# Fitting a minibinder to the helices of a glycosyltransferase

A patch of protein surface that mixes charged and greasy groups is an awkward thing to bind. A partner has to cover the nonpolar parts while offering hydrogen bonds or countercharges to any polar groups it takes away from water. The site here, on a glycosyltransferase family 2 protein from Rhodobacterales, poses that problem: its helices and flanking loops display arginine, histidine and glutamate close to leucine and phenylalanine.

The target sequence is: MRQPPLVSVIIPAHNAAGFLARAVHSVQAQSMTDWEALIIDDASEDDTRTLAAEFQAQDPRIRALSLTQNQGAGVARNTGIDAAQGRYIAFLDSDDSWLPDKLARQLALINETGAALCYGAFWRDRGARKRLVKPPARLDRAQLLRGNAIGCLTAMYDRAQLGRRYFPDMALRQDWALWLDILKETGFAVGVTDPVAIYHARAGSLSSNKWKALAANWRFYRDVERIGAPKATWLLGESSLRRVLRG

The starting design, a 92-residue minibinder, is: MNEILKEKLEEFKKTGSELAMSYILFGNVMNHDKDIDPEIVLEILRVFKEYIRNGKVKFKKAFITFLEDYLDYVENEEIREEIKEVIEELKK

The two are predicted to dock like this:
Amino acid sequence: MRQPPLVSVIIPAHNAAGFLARAVHSVQAQSMTDWEALIIDDASEDDTRTLAAEFQAQDPRIRALSLTQNQGAGVARNTGIDAAQGRYIAFLDSDDSWLPDKLARQLALINETGAALCYGAFWRDRGARKRLVKPPARLDRAQLLRGNAIGCLTAMYDRAQLGRRYFPDMALRQDWALWLDILKETGFAVGVTDPVAIYHARAGSLSSNKWKALAANWRFYRDVERIGAPKATWLLGESSLRRVLRG
Amino acid sequence: MNEILKEKLEEFKKTGSELAMSYILFGNVMNHDKDIDPEIVLEILRVFKEYIRNGKVKFKKAFITFLEDYLDYVENEEIREEIKEVIEELKK
Repeated sequence: MRQPPLVSVIIPAHNAAGFLARAVHSVQAQSMTDWEALIIDDASEDDTRTLAAEFQAQDPRIRALSLTQNQGAGVARNTGIDAAQGRYIAFLDSDDSWLPDKLARQLALINETGAALCYGAFWRDRGARKRLVKPPARLDRAQLLRGNAIGCLTAMYDRAQLGRRYFPDMALRQDWALWLDILKETGFAVGVTDPVAIYHARAGSLSSNKWKALAANWRFYRDVERIGAPKATWLLGESSLRRVLRG
Repeated sequence: MNEILKEKLEEFKKTGSELAMSYILFGNVMNHDKDIDPEIVLEILRVFKEYIRNGKVKFKKAFITFLEDYLDYVENEEIREEIKEVIEELKK
């Protein structure tokens, strides 16, 4: 009887024909090989579904699932979480990639600490130029509330300790909300401080509308985290200043 | 790394598997900062260019993404020129 994989990698994909192969190959190149990958096609209109099916046909660790309607990354991730058989649930967006030792290093840190939630540093890659995004080695909820230091592309949680945990129904910041919720129970998360992943920021990426970003974080603090207006204002100001100082 | 790339290239020559070629190109980007023999890279690109000329490529967008990404890292001018030619062939 086949044993379940150690790690389930959840890969939401929507119109990802250009990027999906890079993400999936980065999982195939992991030094830790006891994984399954769940590619969740969110009703793509390009060759994403066909590419996912080809991966499934050629690697028995890969499963391709399709939604009939575009429902967003959160629903796609939750569909993958429901189908996951691994002890650990890991997340990888279809336009990102992992370094070869990511799973091995994060599993080692989990085993050393007993943590139920693990994350890591990653490269923000703009072609020939890379910037290291280096989170603290340990985070509690208060620290995470000051800004989302947990990159979703690095995140992995222990389903045996936590059960299945789902992204809330939100257009943005659903990952931040999930990590904050987990930290209410666990008190802390741990992170590998050397890079384990690559966030591919292509040349010509648009700066987000900073007024829309401020408004979204305000709604997040007020409506999702139910933080009072004085503290939400303080958190928003501090977060904005930290972003400017980082560049 | 060079032996792995040679083995994967032979697999691609035998099978025509586009996922085998995409894994080769992924490996080139992943290891751009290591000692990869430029002649192996040129052979890979030339073999792929002939494949493109001789048939329909199923996953053009994925290949263009890998090649444009690789172009951002490569300084060797001969390799850069070959990458550009492969991209041109894919876009035909």

All structures here are computed, and the binding outcomes are estimates drawn from those models, with no measurements behind them. Each candidate is built on the best design so far, the baseline, and compared with it.

## Helix 2 and the neighboring loop

Candidate 1 is Y23F/Y73M. The binder's Tyr23 rests against the target's His25 and shares a backbone hydrogen bond with it, while binder Tyr73 hydrogen-bonds to target Asp125. The result is expected to be a much weaker binder, with no reliable placement on the target. Both mutations remove a hydroxyl, but either could be responsible.

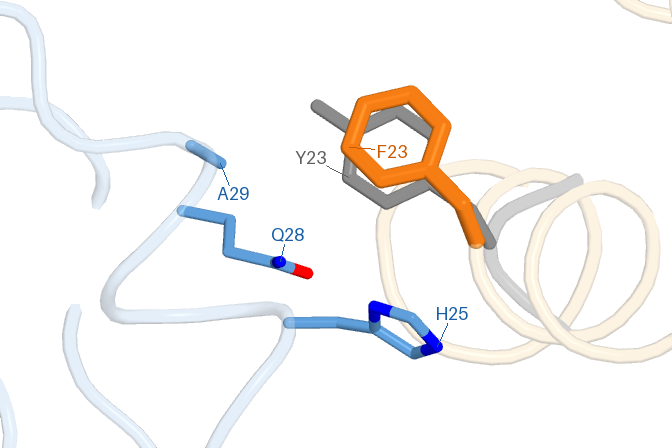
Y23F near target His25, Gln28 and Ala29, with the old side chain in gray, the new one in orange and the target's residues in blue. Throughout, dashed lines are the polar contacts of just the one model drawn; the discussion ignores those that don't recur across predictions.

Candidate 2, F59M/Y73A, changes Tyr73 again, along with the binder's loop residue Phe59, which lies across target Thr50, Leu51 and Glu54. It is expected to bind about as well as the baseline, which stays. Met59 holds on to Leu51, Ala73 has no lasting contact, and binder Phe26 now reaches target Ala29. The bond to Asp125 looks dispensable, which shifts suspicion for candidate 1 toward Y23F.

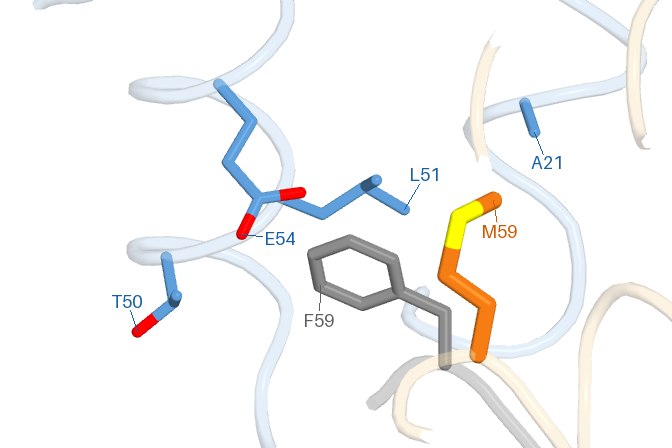
F59M with target Ala21, Thr50, Leu51 and Glu54.

In candidate 3, L19Y/M30Y, tyrosines replace binder Leu19, nestled against target Glu54, Phe55 and Gln58, and binder Met30, which touches target Pro100. A far weaker binder is expected, and the model cannot settle on a complex. One or both rings may be too bulky for their surroundings.

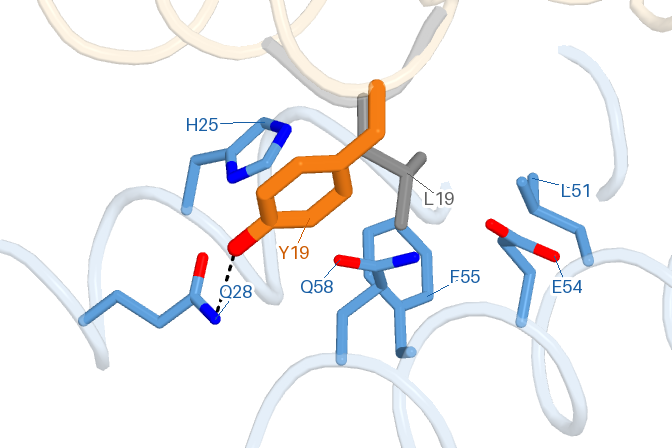
L19Y among target His25, Gln28, Leu51, Glu54, Phe55 and Gln58.

Candidate 4, F59V/K61Y, alters the binder's Phe59, over target Leu51 and its neighbors, and its Lys61, beside target Ala17. This too is expected to be a much weaker binder, and its position is uncertain. Short, branched valine may lack the reach of phenylalanine or methionine, or Tyr61 may crowd the target's loop.

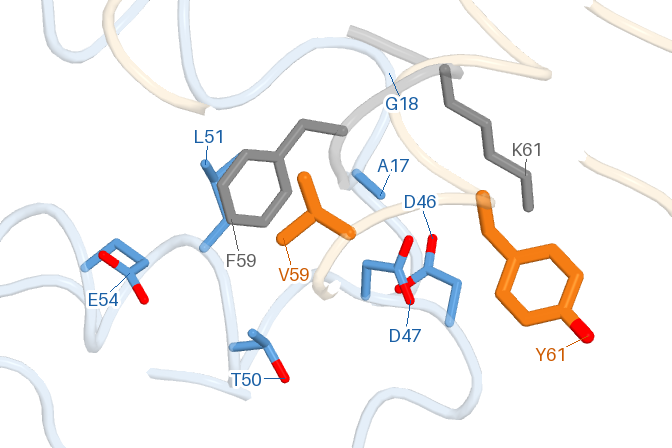
F59V and K61Y with target Ala17, Gly18, Asp46, Asp47, Thr50, Leu51 and Glu54.

## Around the target's His25

Candidate 5 is S22F/F26Y. Binder Ser22 hydrogen-bonds to His25, and binder Phe26 covers target Arg22, His25 and Ser26. The pair is expected to make a far weaker binder, and no trustworthy arrangement emerges. Phenylalanine cannot replace the serine's hydrogen bond and needs much more room, although the new hydroxyl at position 26 could also contribute.

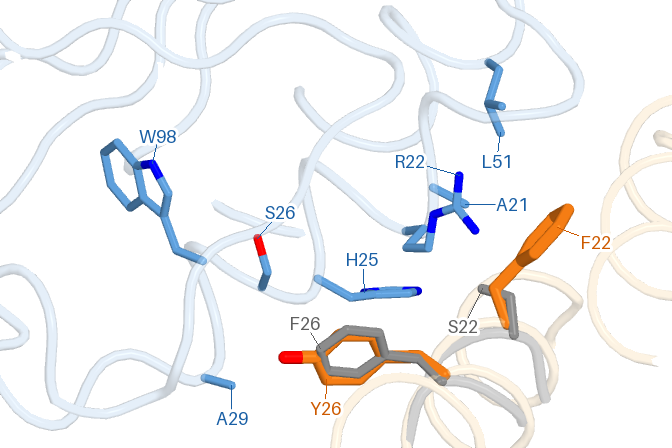
S22F and F26Y with target Ala21, Arg22, His25, Ser26, Ala29, Leu51 and Trp98.

Candidate 6, Y23G/F26L, removes the binder's Tyr23 and Phe26 rings, both of which lean on His25. Again the expectation is a much weaker binder. Gly23 keeps the backbone hydrogen bond, and Leu26 touches target Ala21, Arg22 and His25. Over on helix 4, however, binder Lys61, Thr65 and Phe66 lose their respective contacts with target Ala17, Gly18 and Arg22. The rings may help seat the whole binder, and glycine may also loosen helix 2.

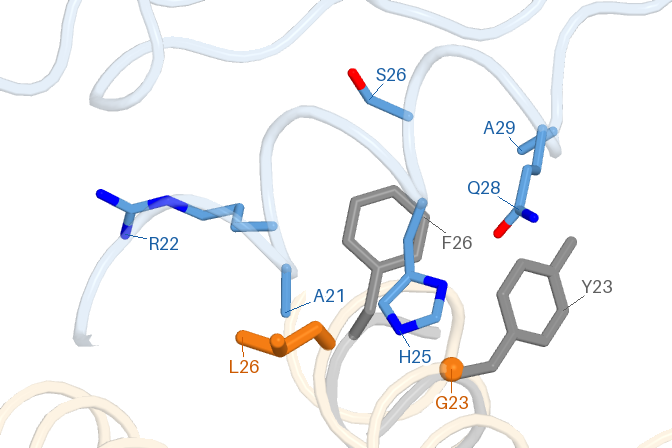
Y23G and F26L with target Ala21, Arg22, His25, Ser26, Gln28 and Ala29.

With S22Q/Y23H, candidate 7 changes the binder's hydrogen-bonding partners for His25, Ser22 and Tyr23. It is expected to be a far weaker binder and has no dependable docked position. Both replacements can form hydrogen bonds, so size and geometry probably matter as well as polarity.

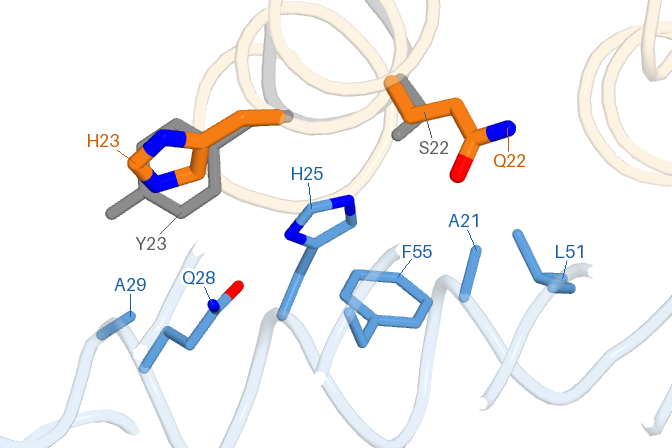
S22Q and Y23H with target Ala21, His25, Gln28, Ala29, Leu51 and Phe55.

## Beside the target's Glu54 and Gln58

Candidate 8 is S17N/N28A. The binder's loop residue Ser17 only grazes target Gln58, and its Asn28 has no regular contact with the target. This one is expected to be a stronger binder, and it becomes the baseline. Asn17 hydrogen-bonds to Gln58, plausibly because its longer amide side chain spans a gap that serine cannot. Ala28 still makes no steady contact, but alanine favors helices and may stabilize helix 2, so the credit cannot be divided.

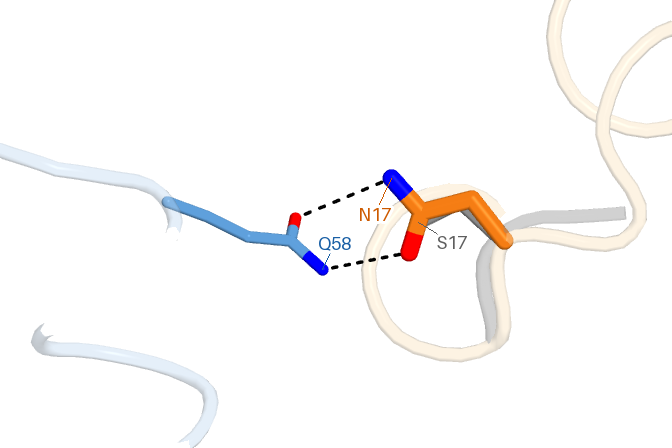
S17N beside target Gln58.

Candidate 9, L19M/F26L, replaces binder Leu19, against target Glu54, Phe55 and Gln58, and binder Phe26, which in this baseline touches target His25 and Ser26. A much weaker binder is expected, with no convincing complex. Both positions stay nonpolar, suggesting that shape counts at one or both.

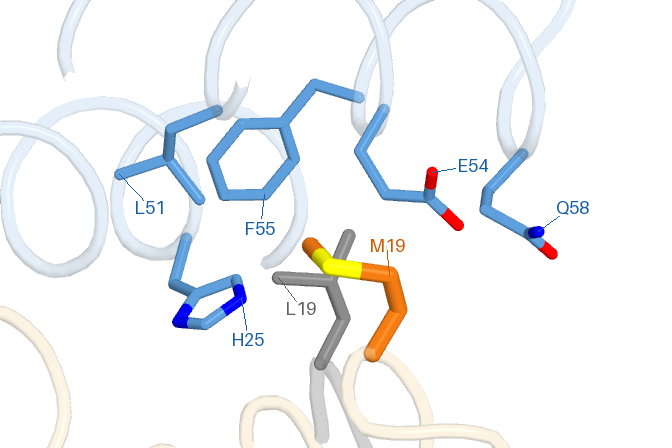
L19M with target His25, Leu51, Glu54, Phe55 and Gln58.

Candidate 10, L19N/K58M, changes the same leucine and binder Lys58, which forms a salt bridge with target Glu54. The design is expected to be a far weaker binder, and the model cannot place it securely. Asparagine is a poor match for target Phe55 and methionine cannot pair with a carboxylate, so either could explain the drop.

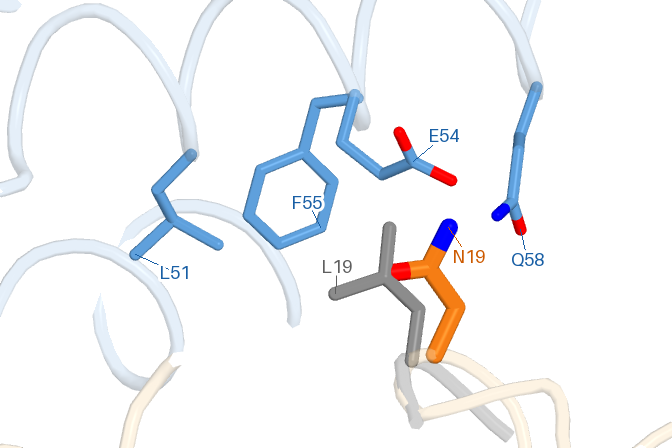
L19N, laid onto the earlier design's pose, with target Leu51, Glu54, Phe55 and Gln58.

## Helix 4 and the edges of the site

Candidate 11 is K61E/D72F. Binder Lys61 touches target Ala17, and binder Asp72 just brushes target Gly127 and Ala128. Expected binding is essentially unchanged, so the baseline stands. Phe72 makes fuller contact with that loop, while Glu61 keeps Ala17 but comes near the like charge of target Asp46. The effects may cancel, or both may be small.

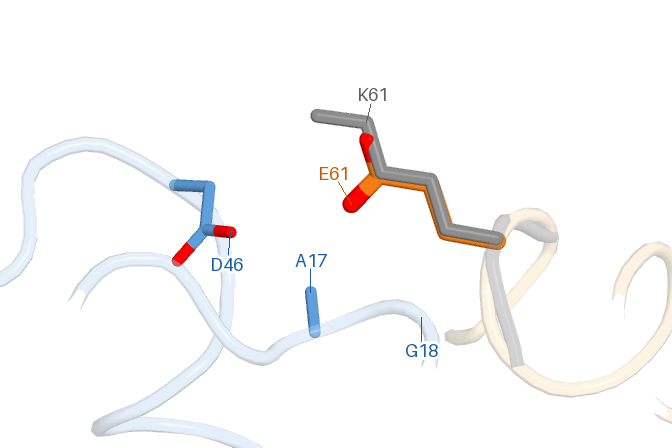
K61E with target Ala17, Gly18 and Asp46.

Candidate 12, M30Q/F66L, changes binder Met30, now lying against target Ile198, and binder Phe66, which covers target Ala21, Arg22 and His25. It is expected to be a stronger binder and takes over as the baseline. Gln30 sits against target Pro100, Leu66 retains only Arg22, and binder Tyr73 loses its bond to target Asp125. These contacts do not explain the gain. Glutamine may suit a partly exposed edge, or leucine may let the helices settle better, but neither is tested alone.

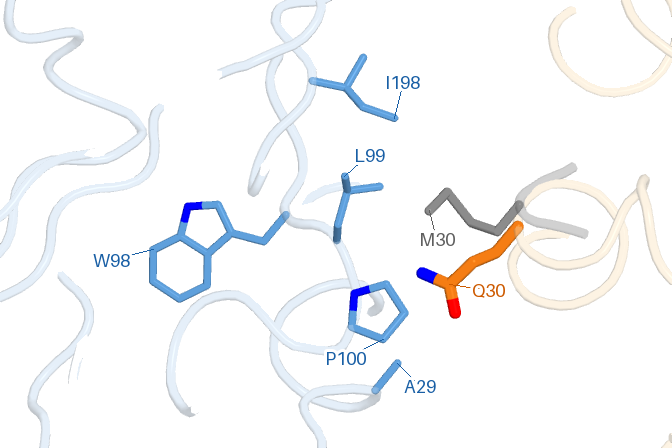
M30Q with target Ala29, Trp98, Leu99, Pro100 and Ile198.

Candidate 13 is F59Y/Y73F. Binder Phe59 still spans target Thr50, Leu51 and Glu54, while binder Tyr73 now only skims target Lys130. The expectation is a binder of similar strength, and neither mutation is kept. Tyr59 touches target Asp47, Leu51 and Glu54 and hydrogen-bonds to Glu54, and Phe73 meets target Arg126. An exposed hydrogen bond may earn little because water already serves the glutamate well.

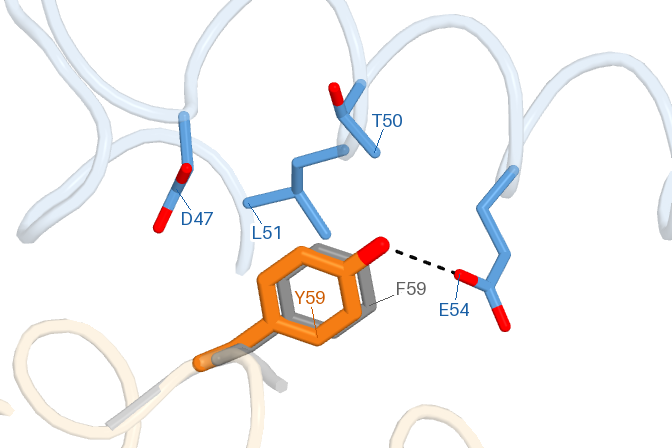
F59Y with target Asp47, Thr50, Leu51 and Glu54.

## The target's Arg22 and its surroundings

Candidate 14, N17Y/D69V, replaces binder Asn17, hydrogen-bonded to target Gln58, and binder Asp69, salt-bridged to target Arg22. It is expected to be a weaker binder. Tyr17 lies against Gln58 without the hydrogen bond, Val69 hardly reaches Arg22, and binder Leu19 slips off Gln58. Binder Tyr23 and Thr65 gain contacts with target Ala29 and Gly18, respectively, but these apparently cannot make up for the lost polar pairings.

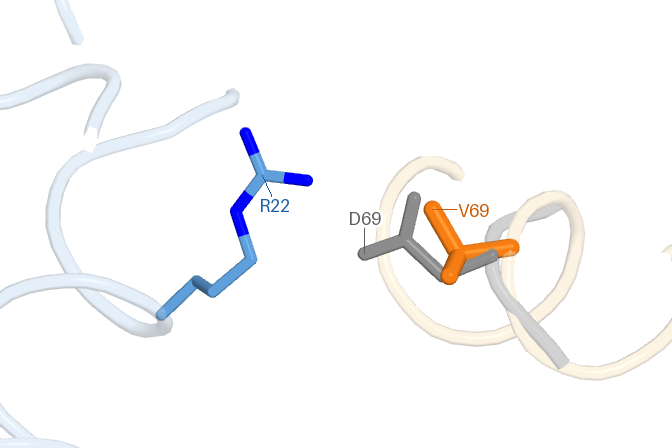
D69V beside target Arg22.

Candidate 15, F26Y/K61E, revisits binder Phe26, over target Arg22, His25 and Ser26, and binder Lys61, beside target Ala17. It is expected to be neither stronger nor weaker than the baseline, which remains. Tyr26 keeps the ring's contacts, and Glu61 keeps Ala17 while again approaching target Asp46. Position 26 seems to have room for a hydroxyl, which points to S22F as the trouble in candidate 5, although the baseline has changed since then.

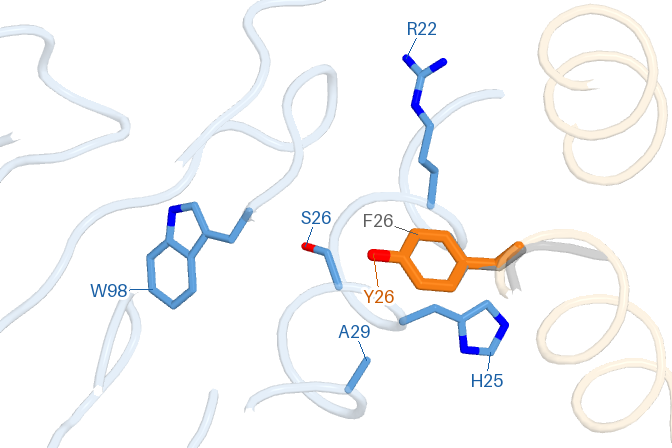
F26Y with target Arg22, His25, Ser26, Ala29 and Trp98.

Candidate 16 is L19K/S22L, changing the binder leucine that meets target Glu54, Phe55 and Gln58 and the binder serine bonded to target His25. A much weaker binder is expected, and no credible complex forms in the model. Lysine may bury a charge against Phe55, while leucine adds bulk and gives up the hydrogen bond.

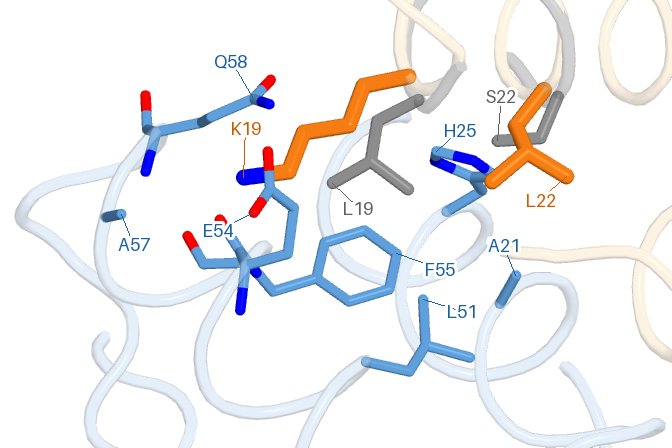
L19K and S22L, laid onto the earlier design's pose, with target Ala21, His25, Leu51, Glu54, Phe55, Ala57 and Gln58.

In candidate 17, K61E/D69E, glutamates replace binder Lys61, next to target Ala17, and binder Asp69, paired with target Arg22. Binding is expected to be comparable, leaving the baseline in place. Glu61 still touches Ala17, and Glu69 preserves the salt bridge, though it nears the negative charge of target Asp125. Charge appears to matter more than exact length at position 69.

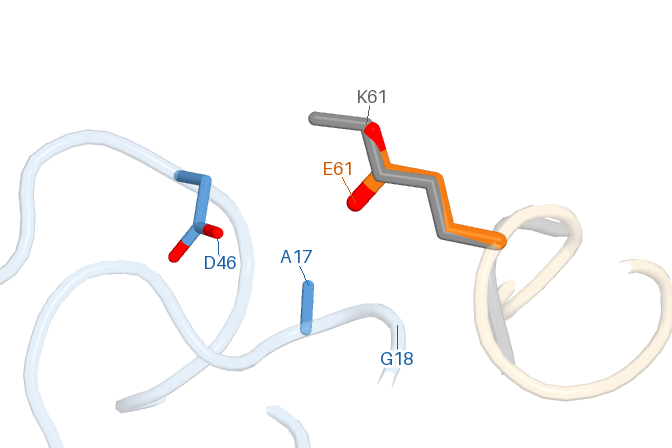
K61E near target Ala17, Gly18 and Asp46.

Candidate 18, F59Y/Y73G, changes binder Phe59, on target Thr50, Leu51 and Glu54, and binder Tyr73, only faintly in touch with target Lys130. It is expected to bind much like the baseline and is not adopted. Tyr59 contacts Leu51 and again hydrogen-bonds to Glu54, Gly73 has no persistent contact, and binder Lys61 leaves target Ala17. The side chain at position 73 seems to contribute little.

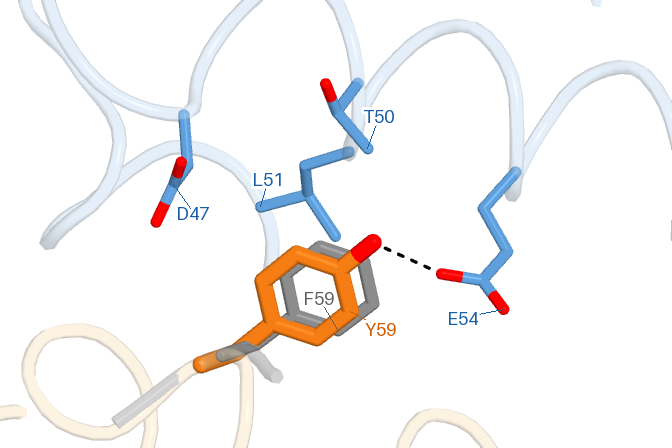
F59Y beside target Asp47, Thr50, Leu51 and Glu54.

## The whole interface

The best design is candidate 12, carrying S17N/N28A/M30Q/F66L. Its interface is modelled with confidence, and it is expected to be a stronger binder than the starting design.

Its sequence is: MNEILKEKLEEFKKTGNELAMSYILFGAVQNHDKDIDPEIVLEILRVFKEYIRNGKVKFKKAFITLLEDYLDYVENEEIREEIKEVIEELKK

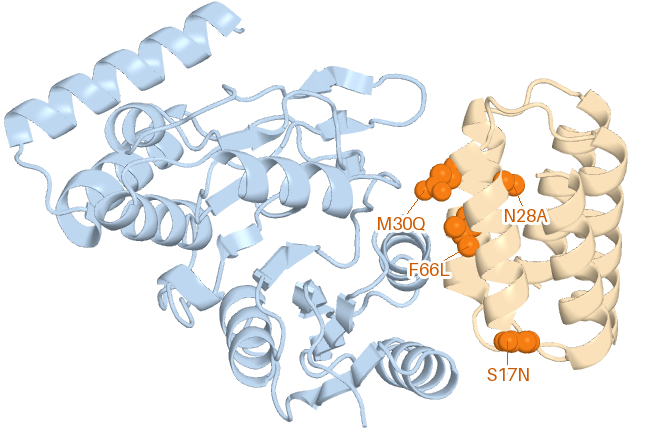
The final complex, with the target in pale blue, the binder in pale orange and the side chains that differ from the start as orange spheres.

Because mutations always come in pairs, the preferences at single positions are inferences. The predictions favor a closely fitted core on the binder's helix 2: Leu19 against target Phe55, small, polar Ser22 bonded to target His25, Tyr23 alongside that histidine, and phenylalanine or tyrosine at position 26. Every candidate that alters position 19, 22 or 23, or puts leucine at 26, is predicted to be much weaker, so those changes are the ones to avoid.

Around this core, the predictions favor an amide at binder position 17 for target Gln58, an acid at 69 for target Arg22, and an aromatic ring or methionine at 59 over target Leu51. Ala28, Gln30 and Leu66 belong to the favored combinations. Keeping the binder's Lys58 and avoiding the F59V/K61Y pairing are sensible precautions. Binder positions 72 and 73 look permissive, as does glutamate at 61, and extra contacts along this rim bring no predicted gain.